The target is a UPF0058 family protein from Halobium.

Target sequence: MNKTELLHLHGLLVTVADDLRDEGVLTVADLEPYFELEVTPVALQASRSDHERAVQTLAAAISERIAAFASDGRDQPEQAVG

Starting antibody Fv, numbered sequentially along each chain: VH: QVQLQESGPGLVKPSETLSLTCTVSGGSVSDSDDAWGWIRQPPGKGLEWIGSIYYSGRTNYNPSLKSRVTISVDTSKNQFSLKMNSMTAADTAVYYCARGNSKFDRILSRPGMAGVDYWGQGTLVTVSS VL: QSALTQPPSVSGAPGQRVAISCTGSSANILGVTPVHWYQQLPRTAPKLLIYGNSKRPSGVPDRFSGSQSGTSASLVITGLQPEDEADYFCQSHDLNELAVVFGTGTKVTVL

Folding the sequences together gives this model.
């Protein structure tokens, strides 16, 4: 995956993480490994490998929390209110 | 309803350390993913963010103040605090404790304090000999 | 610290429309992160007026509206009333400095 494709994926994952945080699925604590990298989707000066690491770290945090929500008995997000 | 109340000295001597505490009532510093922080306003001037802390212990500081600021949280007392070293006359201001609501925040707004929906009443801190 | 630039003052007669601009010094402040607005009545703490560029908290009248385009944001007050006489501040974030940034403030005067 080239840098341009990684930048788009990085931005998409941030949007997904924002949505999951609005729903209470993710917290700042869950995202700490991502925040420690200090690489945002708009950091055009950061290297391809920095963005790749950011993408992998963010995807791992999202995947772990989705798996945890599935195991606590929530089947589908459309049933969540509030 | 969440309420925030600053406490601490209103007068600080030059070169000394300011210590302020914010007591949270009607809510809990540990129950949410909100950011808790400090914002100051020199008399007749604008607002300056000092820093913020999450329940997890993650802190973010204004880069221009970072070398002399420490923010901490005490969940057992439902409080968070500000220490600011090496005070000068330029630090004379009203100091607000504040909550940044996580529902108004975005990941790209990393320090939190985006959409500050609760403010303390403010406490004037004067730096004078 | 970077600042968001606002006009120092604007004025209008009761019932009129006023607009307050908020302009970033670079694209990494506005255009990516949301803008929030605060009203500060004399000798009081600020109050959240608009969040997420355009959303109103409960209790804020719909005559207050916000928008964002490019590196600029705008707060519009329609049907200006005497109680709207206050200072108004925008807020956003600087993604390079990782800092919360407030605007320089605008005094609204009701004539």
């Amino acid at each position: 995956m080239n840098k341009t494709e990684l930048l788009h994926l990085h931005g998409l994952l941030v949007t997904v993480a924002d949505d999951l945080r609005d729903e209470g699925v993710l917290t700042v604590a869950d995202l700490e490994p991502y925040f420690e990298l200090e690489v945002t989707p708009v950091a055009l000066q950061a290297s391809r490998s920095d963005h790749e690491r950011a993408v992998q770290t963010l995807a791992a945090a999202i995947s772990e929390r989705i798996a945890a929500f599935a195991s606590d008995g929530r089947d589908q997000p459309e049933q969540a209110v509030g | 309803q969440v309420q925030l109340q600053e406490s601490g000295p209103g007068l600080v001597k030059p070169s000394e350390t300011l210590s302020l505490t914010c007591t949270v009532s009607g809510g809990s510093v540990s129950d949410s993913d909100d950011a808790w922080g400090w914002i100051r306003q020199p008399p007749g001037k604008g607002l300056e963010w000092i820093g913020s802390i999450y329940y997890s212990g993650r802190t973010n500081y204004n880069p221009s103040l970072k070398s002399r600021v420490t923010i901490s949280v005490d969940t057992s007392k439902n409080q968070f605090s500000l220490k600011m070293n090496s005070m000068t006359a330029a630090d004379t201001a009203v100091y607000y404790c504040a909550r940044g609501n996580s529902k108004f925040d975005r990941i790209l707004s990393r320090p939190g304090m985006a959409g500050v929906d609760y403010w303390g009443q403010g406490t004037l801190v004067t730096v004078s000999s | 610290q970077s600042a968001l630039t606002q006009p120092p003052s604007v004025s209008g007669a009761p019932g009129q429309r006023v607009a307050i601009s908020c302009t970033g010094s670079s694209a990494n402040i506005l255009g990516v992160t949301p803008v929030h607005w605060y009203q500060q009545l004399p000798r009081t703490a600020p109050k959240l007026l608009i969040y997420g560029n355009s959303k109103r908290p409960s209790g804020v009248p719909d005559r207050f509206s916000g928008s964002q385009s490019g590196t600029s944001a705008s707060l519009v007050i329609t049907g200006l009333q005497p109680e709207d006489e206050a200072d108004y501040f925008c807020q956003s974030h600087d993604l390079n400095e990782l800092a919360v940034v407030f605007g320089t403030g605008t005094k609204v005067t009701v004539l």

Every structure and binding effect described here was predicted by computer, and none was measured.

The first candidate, heavy-chain D33T+R58F, was predicted to destabilize the complex severely. D33 in CDR-H1 had formed a salt bridge with target R21, and R58 in CDR-H2 another with target E32. Neither threonine nor phenylalanine carries a charge, but the candidate could not be docked reliably, so the cause remained uncertain. The starting design stayed the incumbent, the best design so far.

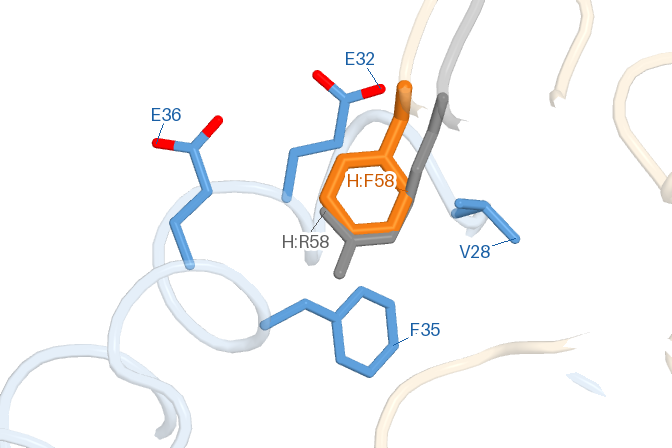
Heavy-chain R58F with target V28, E32, F35 and E36, showing the old side chain in gray, the new one in orange and the target in blue. Dashes in these pictures mark polar contacts in a single prediction; the text goes by what most predictions agree on, which may be fewer bonds.

With heavy-chain D105Y, in CDR-H3, predicted affinity decreased. The aspartate had paired with target R21, a salt bridge that a bulky, neutral tyrosine cannot make. No trustworthy structure emerged to confirm that explanation.

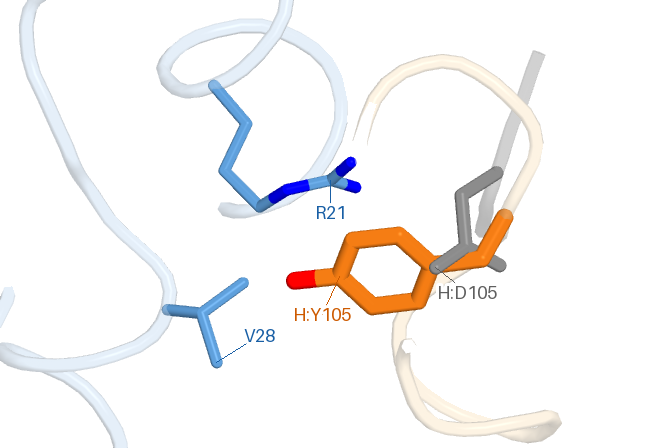
Heavy-chain D105Y with target R21 and V28.

Heavy-chain L108I raised computed binding and became the incumbent. The CDR-H3 leucine had rested against target V14 and P41, whereas isoleucine only grazed that region. Elsewhere, heavy-chain S56 reached target E32 and heavy-chain S102 gained a backbone hydrogen bond to target R21, while both salt bridges to that arginine disappeared. These mixed changes did not clearly explain the gain.

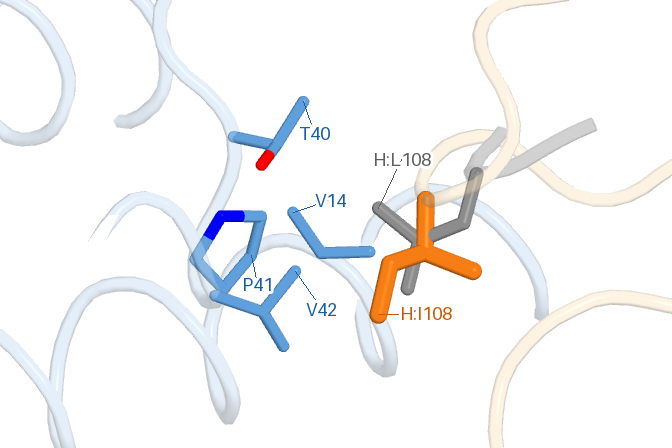
Heavy-chain L108I with target V14, T40, P41 and V42.

Heavy-chain R106S+P111F, both in CDR-H3, was predicted to stabilize the complex and was carried forward. R106 had formed a salt bridge with target D22 but also sat near the like-charged target R21. Serine instead hydrogen-bonded to target D18. Where proline had touched only target F35, phenylalanine spread across target Y34, F35, E38 and T40. Relief of repulsion and broader aromatic packing may both have helped.

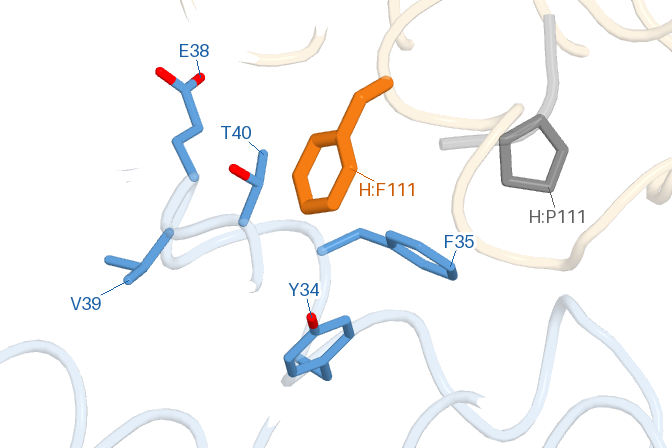
Heavy-chain P111F with target Y34, F35, E38, V39 and T40, the old binder overlaid on the new pose.

Computed binding fell sharply with heavy-chain F111V. Valine kept no lasting hold on the patch the ring had covered. Heavy-chain R110 also gave up its salt bridge to target E32, and light-chain L95 lost a backbone hydrogen bond to target T40. Hydrophobicity alone was apparently insufficient without the reach of phenylalanine.

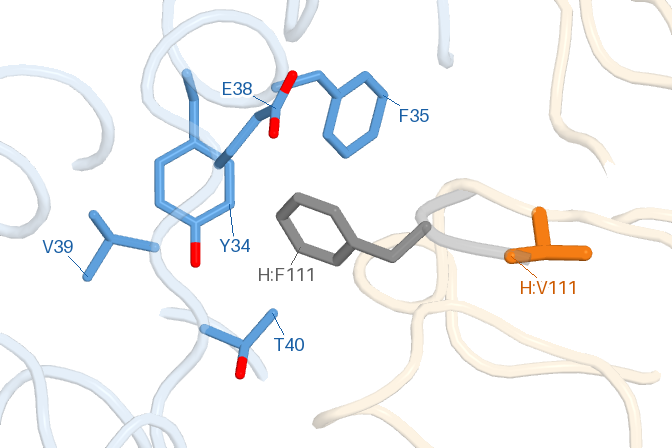
Heavy-chain F111V with target Y34, F35, E38, V39 and T40.

For heavy-chain F111G, predicted affinity decreased steeply. Glycine merely brushed target F35, and heavy-chain I108 slipped off target V14. New contacts from heavy-chain D33 and Y54 around target V28 did not compensate, again suggesting that the ring was an anchor.

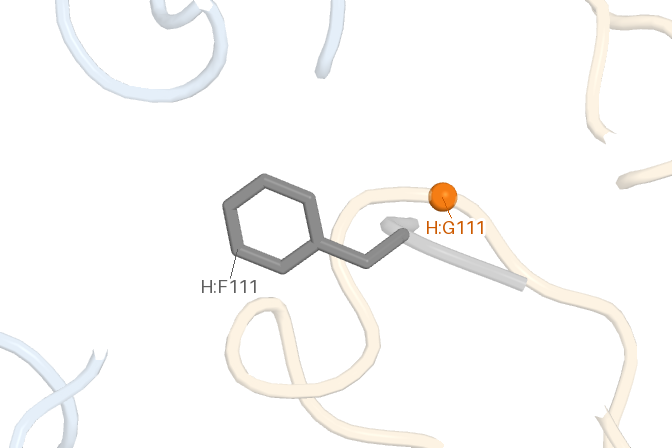
Heavy-chain F111G, with the old binder overlaid on the new pose.

The next candidate, heavy-chain S106M+I107W, was predicted to destabilize the complex greatly. I107 had nestled among target V14, A17, R21, L31 and F35. Tryptophan may have been too large for that space, and methionine could not reproduce the serine's hydrogen bond to target D18. Without a dependable model of the complex, neither explanation could be checked.

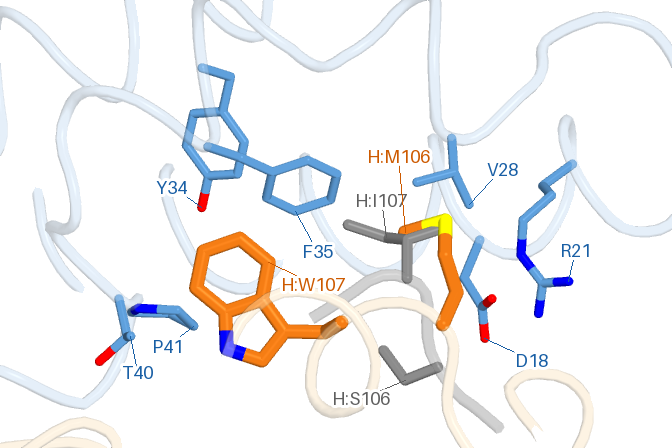
Heavy-chain S106M+I107W with target D18, R21, V28, Y34, F35, T40 and P41.

Heavy-chain D33E+R58Y lowered computed binding. The longer glutamate kept the aspartate's contacts with target V28 and A29, and added packing against target T27 and a hydrogen bond to the target V28 backbone. Tyrosine traded the arginine's salt bridge with target E32 for glancing contacts. That trade may have been costly, though the pairing left the blame unassigned.

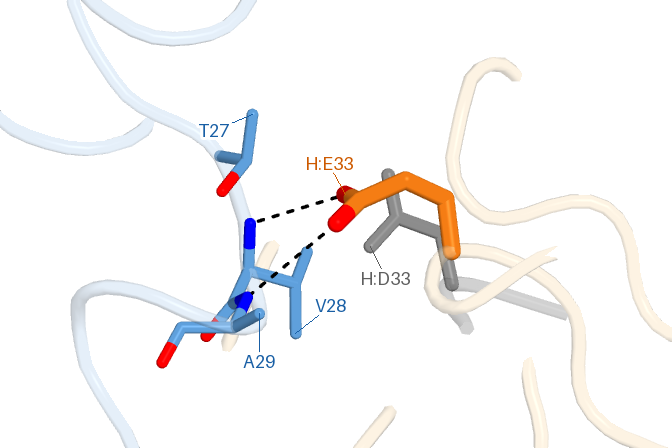
Heavy-chain D33E with target T27, V28 and A29.

Predicted affinity dropped a long way with heavy-chain D105S. Serine preserved the backbone hydrogen bond to target R21, by then this position's only contact, so the contacts did not account for the loss. The aspartate may have supported the loop's shape or offered a favorable charge near the target arginine.

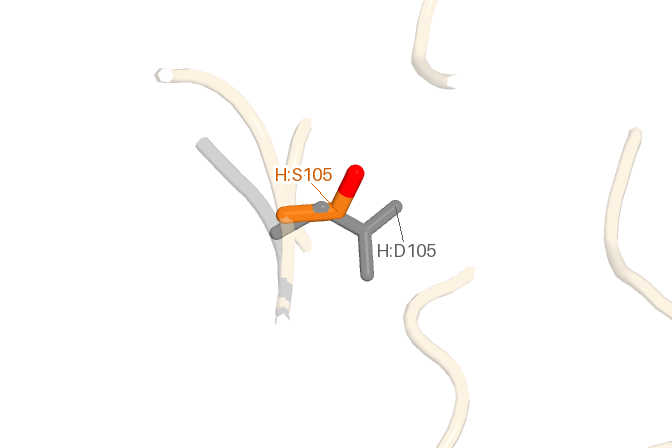
Heavy-chain D105S in close-up.

Heavy-chain S106Q+I108Y was predicted to weaken the complex substantially. Glutamine leaned on target D18 without the serine's hydrogen bond, while tyrosine touched target P41 as well as V14. Meanwhile, heavy-chain I107 lost target A17 and F35, and heavy-chain F111 lost target Y34. The larger side chains may have pried their neighbors away from the surface.

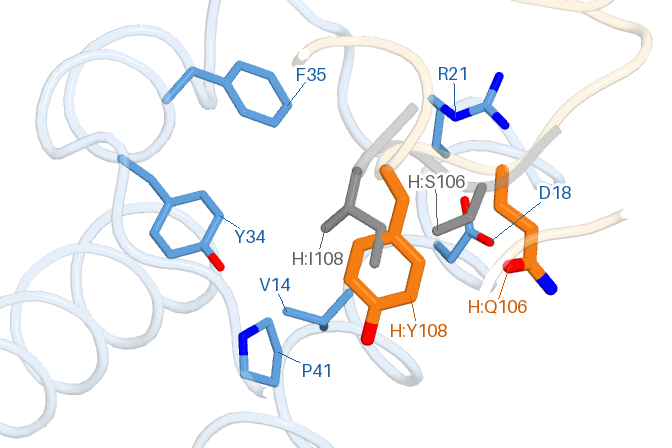
Heavy-chain S106Q+I108Y with target V14, D18, R21, Y34, F35 and P41.

With heavy-chain I107M, computed binding went down. Methionine occupied much the same site and kept the backbone hydrogen bond to target D18, while its packing shifted from target R21 to D18 and Y34. The contacts gave no clear reason for the decline, although a flexible chain generally costs more to immobilize than a compact, branched one.

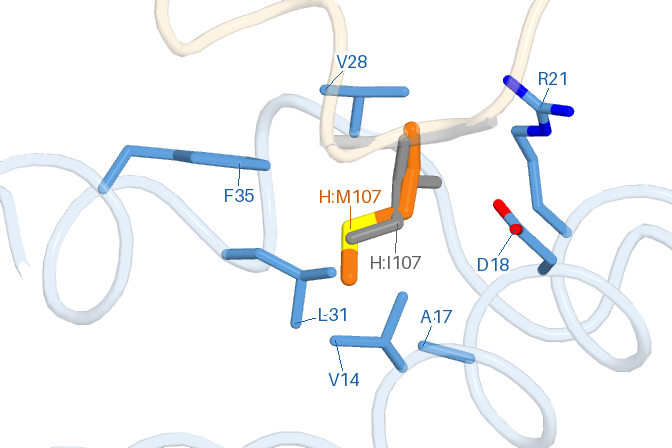
Heavy-chain I107M with target V14, A17, D18, R21, V28, L31 and F35.

Predicted affinity increased with heavy-chain I108L+R110G, which became the incumbent. The restored leucine reached target P41 as well as V14. Glycine gave up the arginine's packing against target V28 and F35 and its salt bridge to target E32. Heavy-chain D33 and Y54 gained contacts around target T27 and V28, although heavy-chain I107 lost target V14, A17 and F35. Removing the long arginine may have let CDR-H1 and CDR-H2 settle closer, but the leucine could also have contributed.

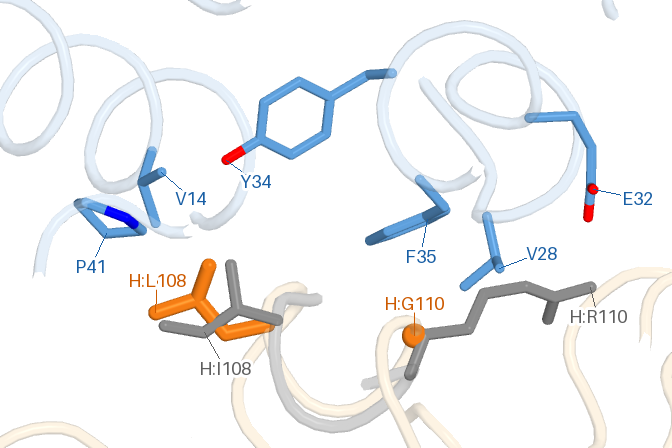
Heavy-chain I108L+R110G with target V14, V28, E32, Y34, F35 and P41.

Heavy-chain K103R + light-chain V100A left computed binding essentially unchanged, and the incumbent stayed. Neither original residue, in CDR-H3 and CDR-L3 respectively, had engaged the target consistently. The new arginine only skimmed target R21 and the alanine stayed clear. Heavy-chain F111 lost touch with target V39 at no evident cost.

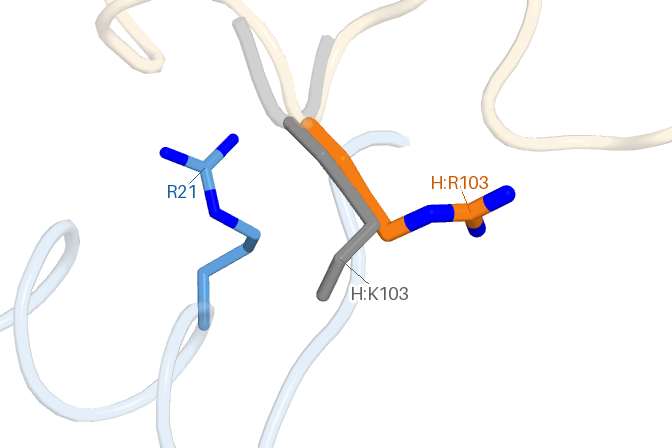
Heavy-chain K103R with target R21.

Heavy-chain D105G was predicted to destabilize the complex. The backbone hydrogen bond to target R21 survived, but heavy-chain S106 lost its bond to target D18 and heavy-chain F111 lost target V39. Tyrosine, serine and glycine had now all fared worse than aspartate, consistent with a role for its carboxylate in charge balance or loop shape.

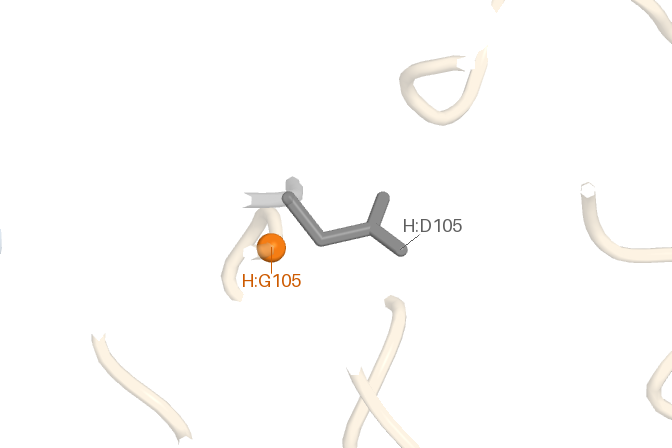
Heavy-chain D105G in close-up.

On its own, heavy-chain K103R made no appreciable difference to predicted affinity and was not kept. The substitution preserved the positive charge and added only a faint contact with target R21, as would suit a position at the edge of the interface.

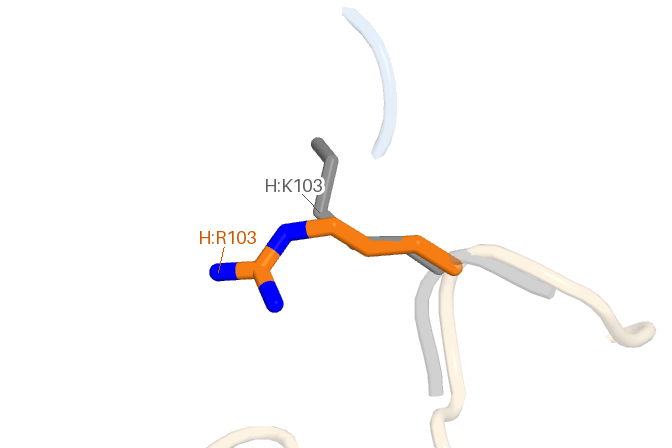
Heavy-chain K103R in close-up.

Computed binding held about level with heavy-chain R58S, so the incumbent remained. Arginine had formed a salt bridge with target E32 and lain against target F35. Serine gave up both but hydrogen-bonded to the same glutamate. A polar partner for target E32 therefore seemed sufficient, and the lost charge alone probably did not explain the earlier candidates with aromatic residues here.

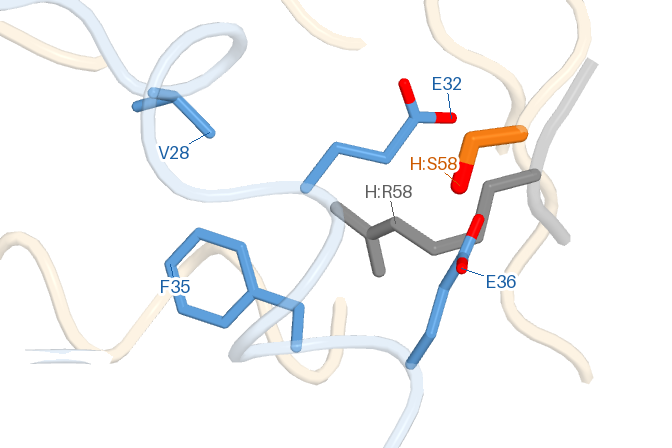
Heavy-chain R58S with target V28, E32, F35 and E36.

Heavy-chain S106R+F111P, which restored the starting residues at both positions, sharply decreased predicted affinity. Arginine regained its salt bridge with target D22, and heavy-chain D33 again paired with target R21. However, the serine's hydrogen bond to target D18 was gone, and proline touched only F35 of the target patch the ring had covered. The recovered salt bridges were apparently a poor exchange.

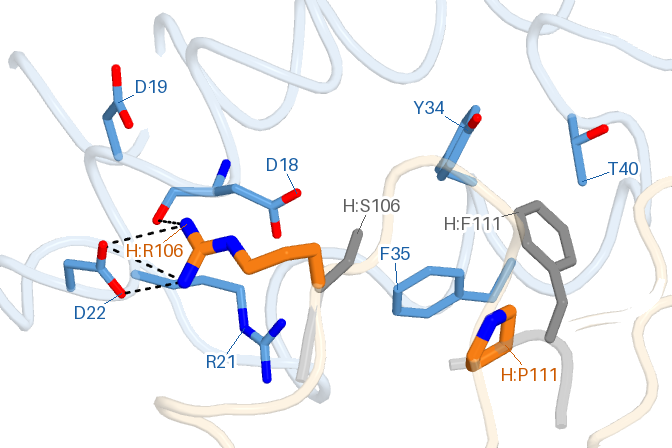
Heavy-chain S106R+F111P with target D18, D19, R21, D22, Y34, F35 and T40.

Computed binding declined with heavy-chain G110I. Isoleucine sat more firmly against target F35 than glycine had, and heavy-chain I107 recovered target V14 and F35. Yet heavy-chain D33 and Y54 lost their contacts around target T27 and V28, the ones gained when glycine arrived. This suggested that bulk at position 110 kept those loops from seating.

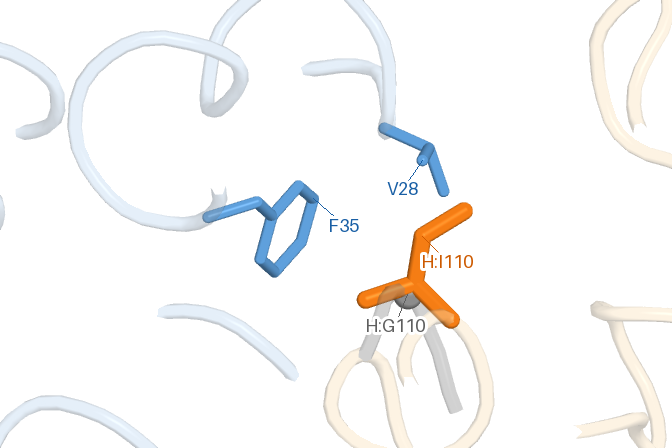
Heavy-chain G110I with target V28 and F35.

The best design overall carried heavy-chain R106S+R110G+P111F, with position 108 back at leucine. Its interface was modelled with confidence, and its predicted affinity was far above that of the starting design.

Final sequence: VH: QVQLQESGPGLVKPSETLSLTCTVSGGSVSDSDDAWGWIRQPPGKGLEWIGSIYYSGRTNYNPSLKSRVTISVDTSKNQFSLKMNSMTAADTAVYYCARGNSKFDSILSGFGMAGVDYWGQGTLVTVSS VL: QSALTQPPSVSGAPGQRVAISCTGSSANILGVTPVHWYQQLPRTAPKLLIYGNSKRPSGVPDRFSGSQSGTSASLVITGLQPEDEADYFCQSHDLNELAVVFGTGTKVTVL

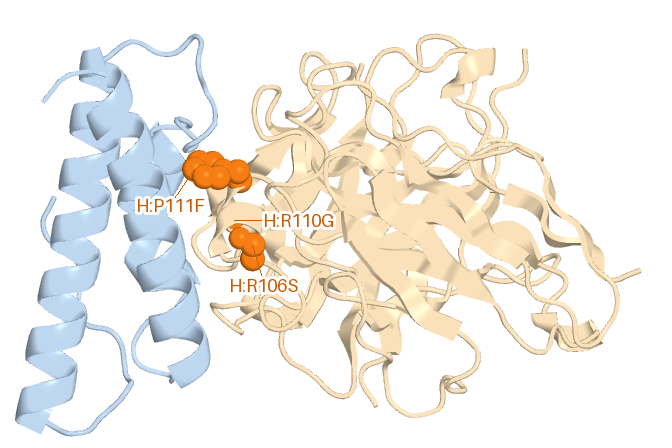
The final complex, with the target in pale blue, the binder in pale orange and the side chains that differ from the start as orange spheres.

Against this target, the predictions favor an interface carried mainly by heavy-chain CDR-H3. The clearest preference is for a large aromatic side chain, phenylalanine, at position 111, covering target Y34, F35 and E38 through T40. They also favor isoleucine at 107 against target D18, R21, V28 and L31, and leucine or isoleucine at 108 near target V14. Aspartate is preferred at 105 and, on evidence from paired substitutions, a small serine at 106 to hydrogen-bond with target D18. Glycine at 110 appears to leave room for heavy-chain D33 and Y54 around target T27 and V28.

Around that core, target E32 is served by heavy-chain S56 and by either arginine or serine at heavy-chain 58, while light-chain V32, L95 and L98 meet the target loop from E38 to V42. The predictions argue against shrinking heavy-chain 111, replacing the aspartate at 105 or putting methionine at 107. They also discourage bulk at 110 and, less certainly, larger side chains at 106 through 108 or aromatic rings at 58. Extra salt bridges seem to be worth less here than a closely fitting CDR-H3.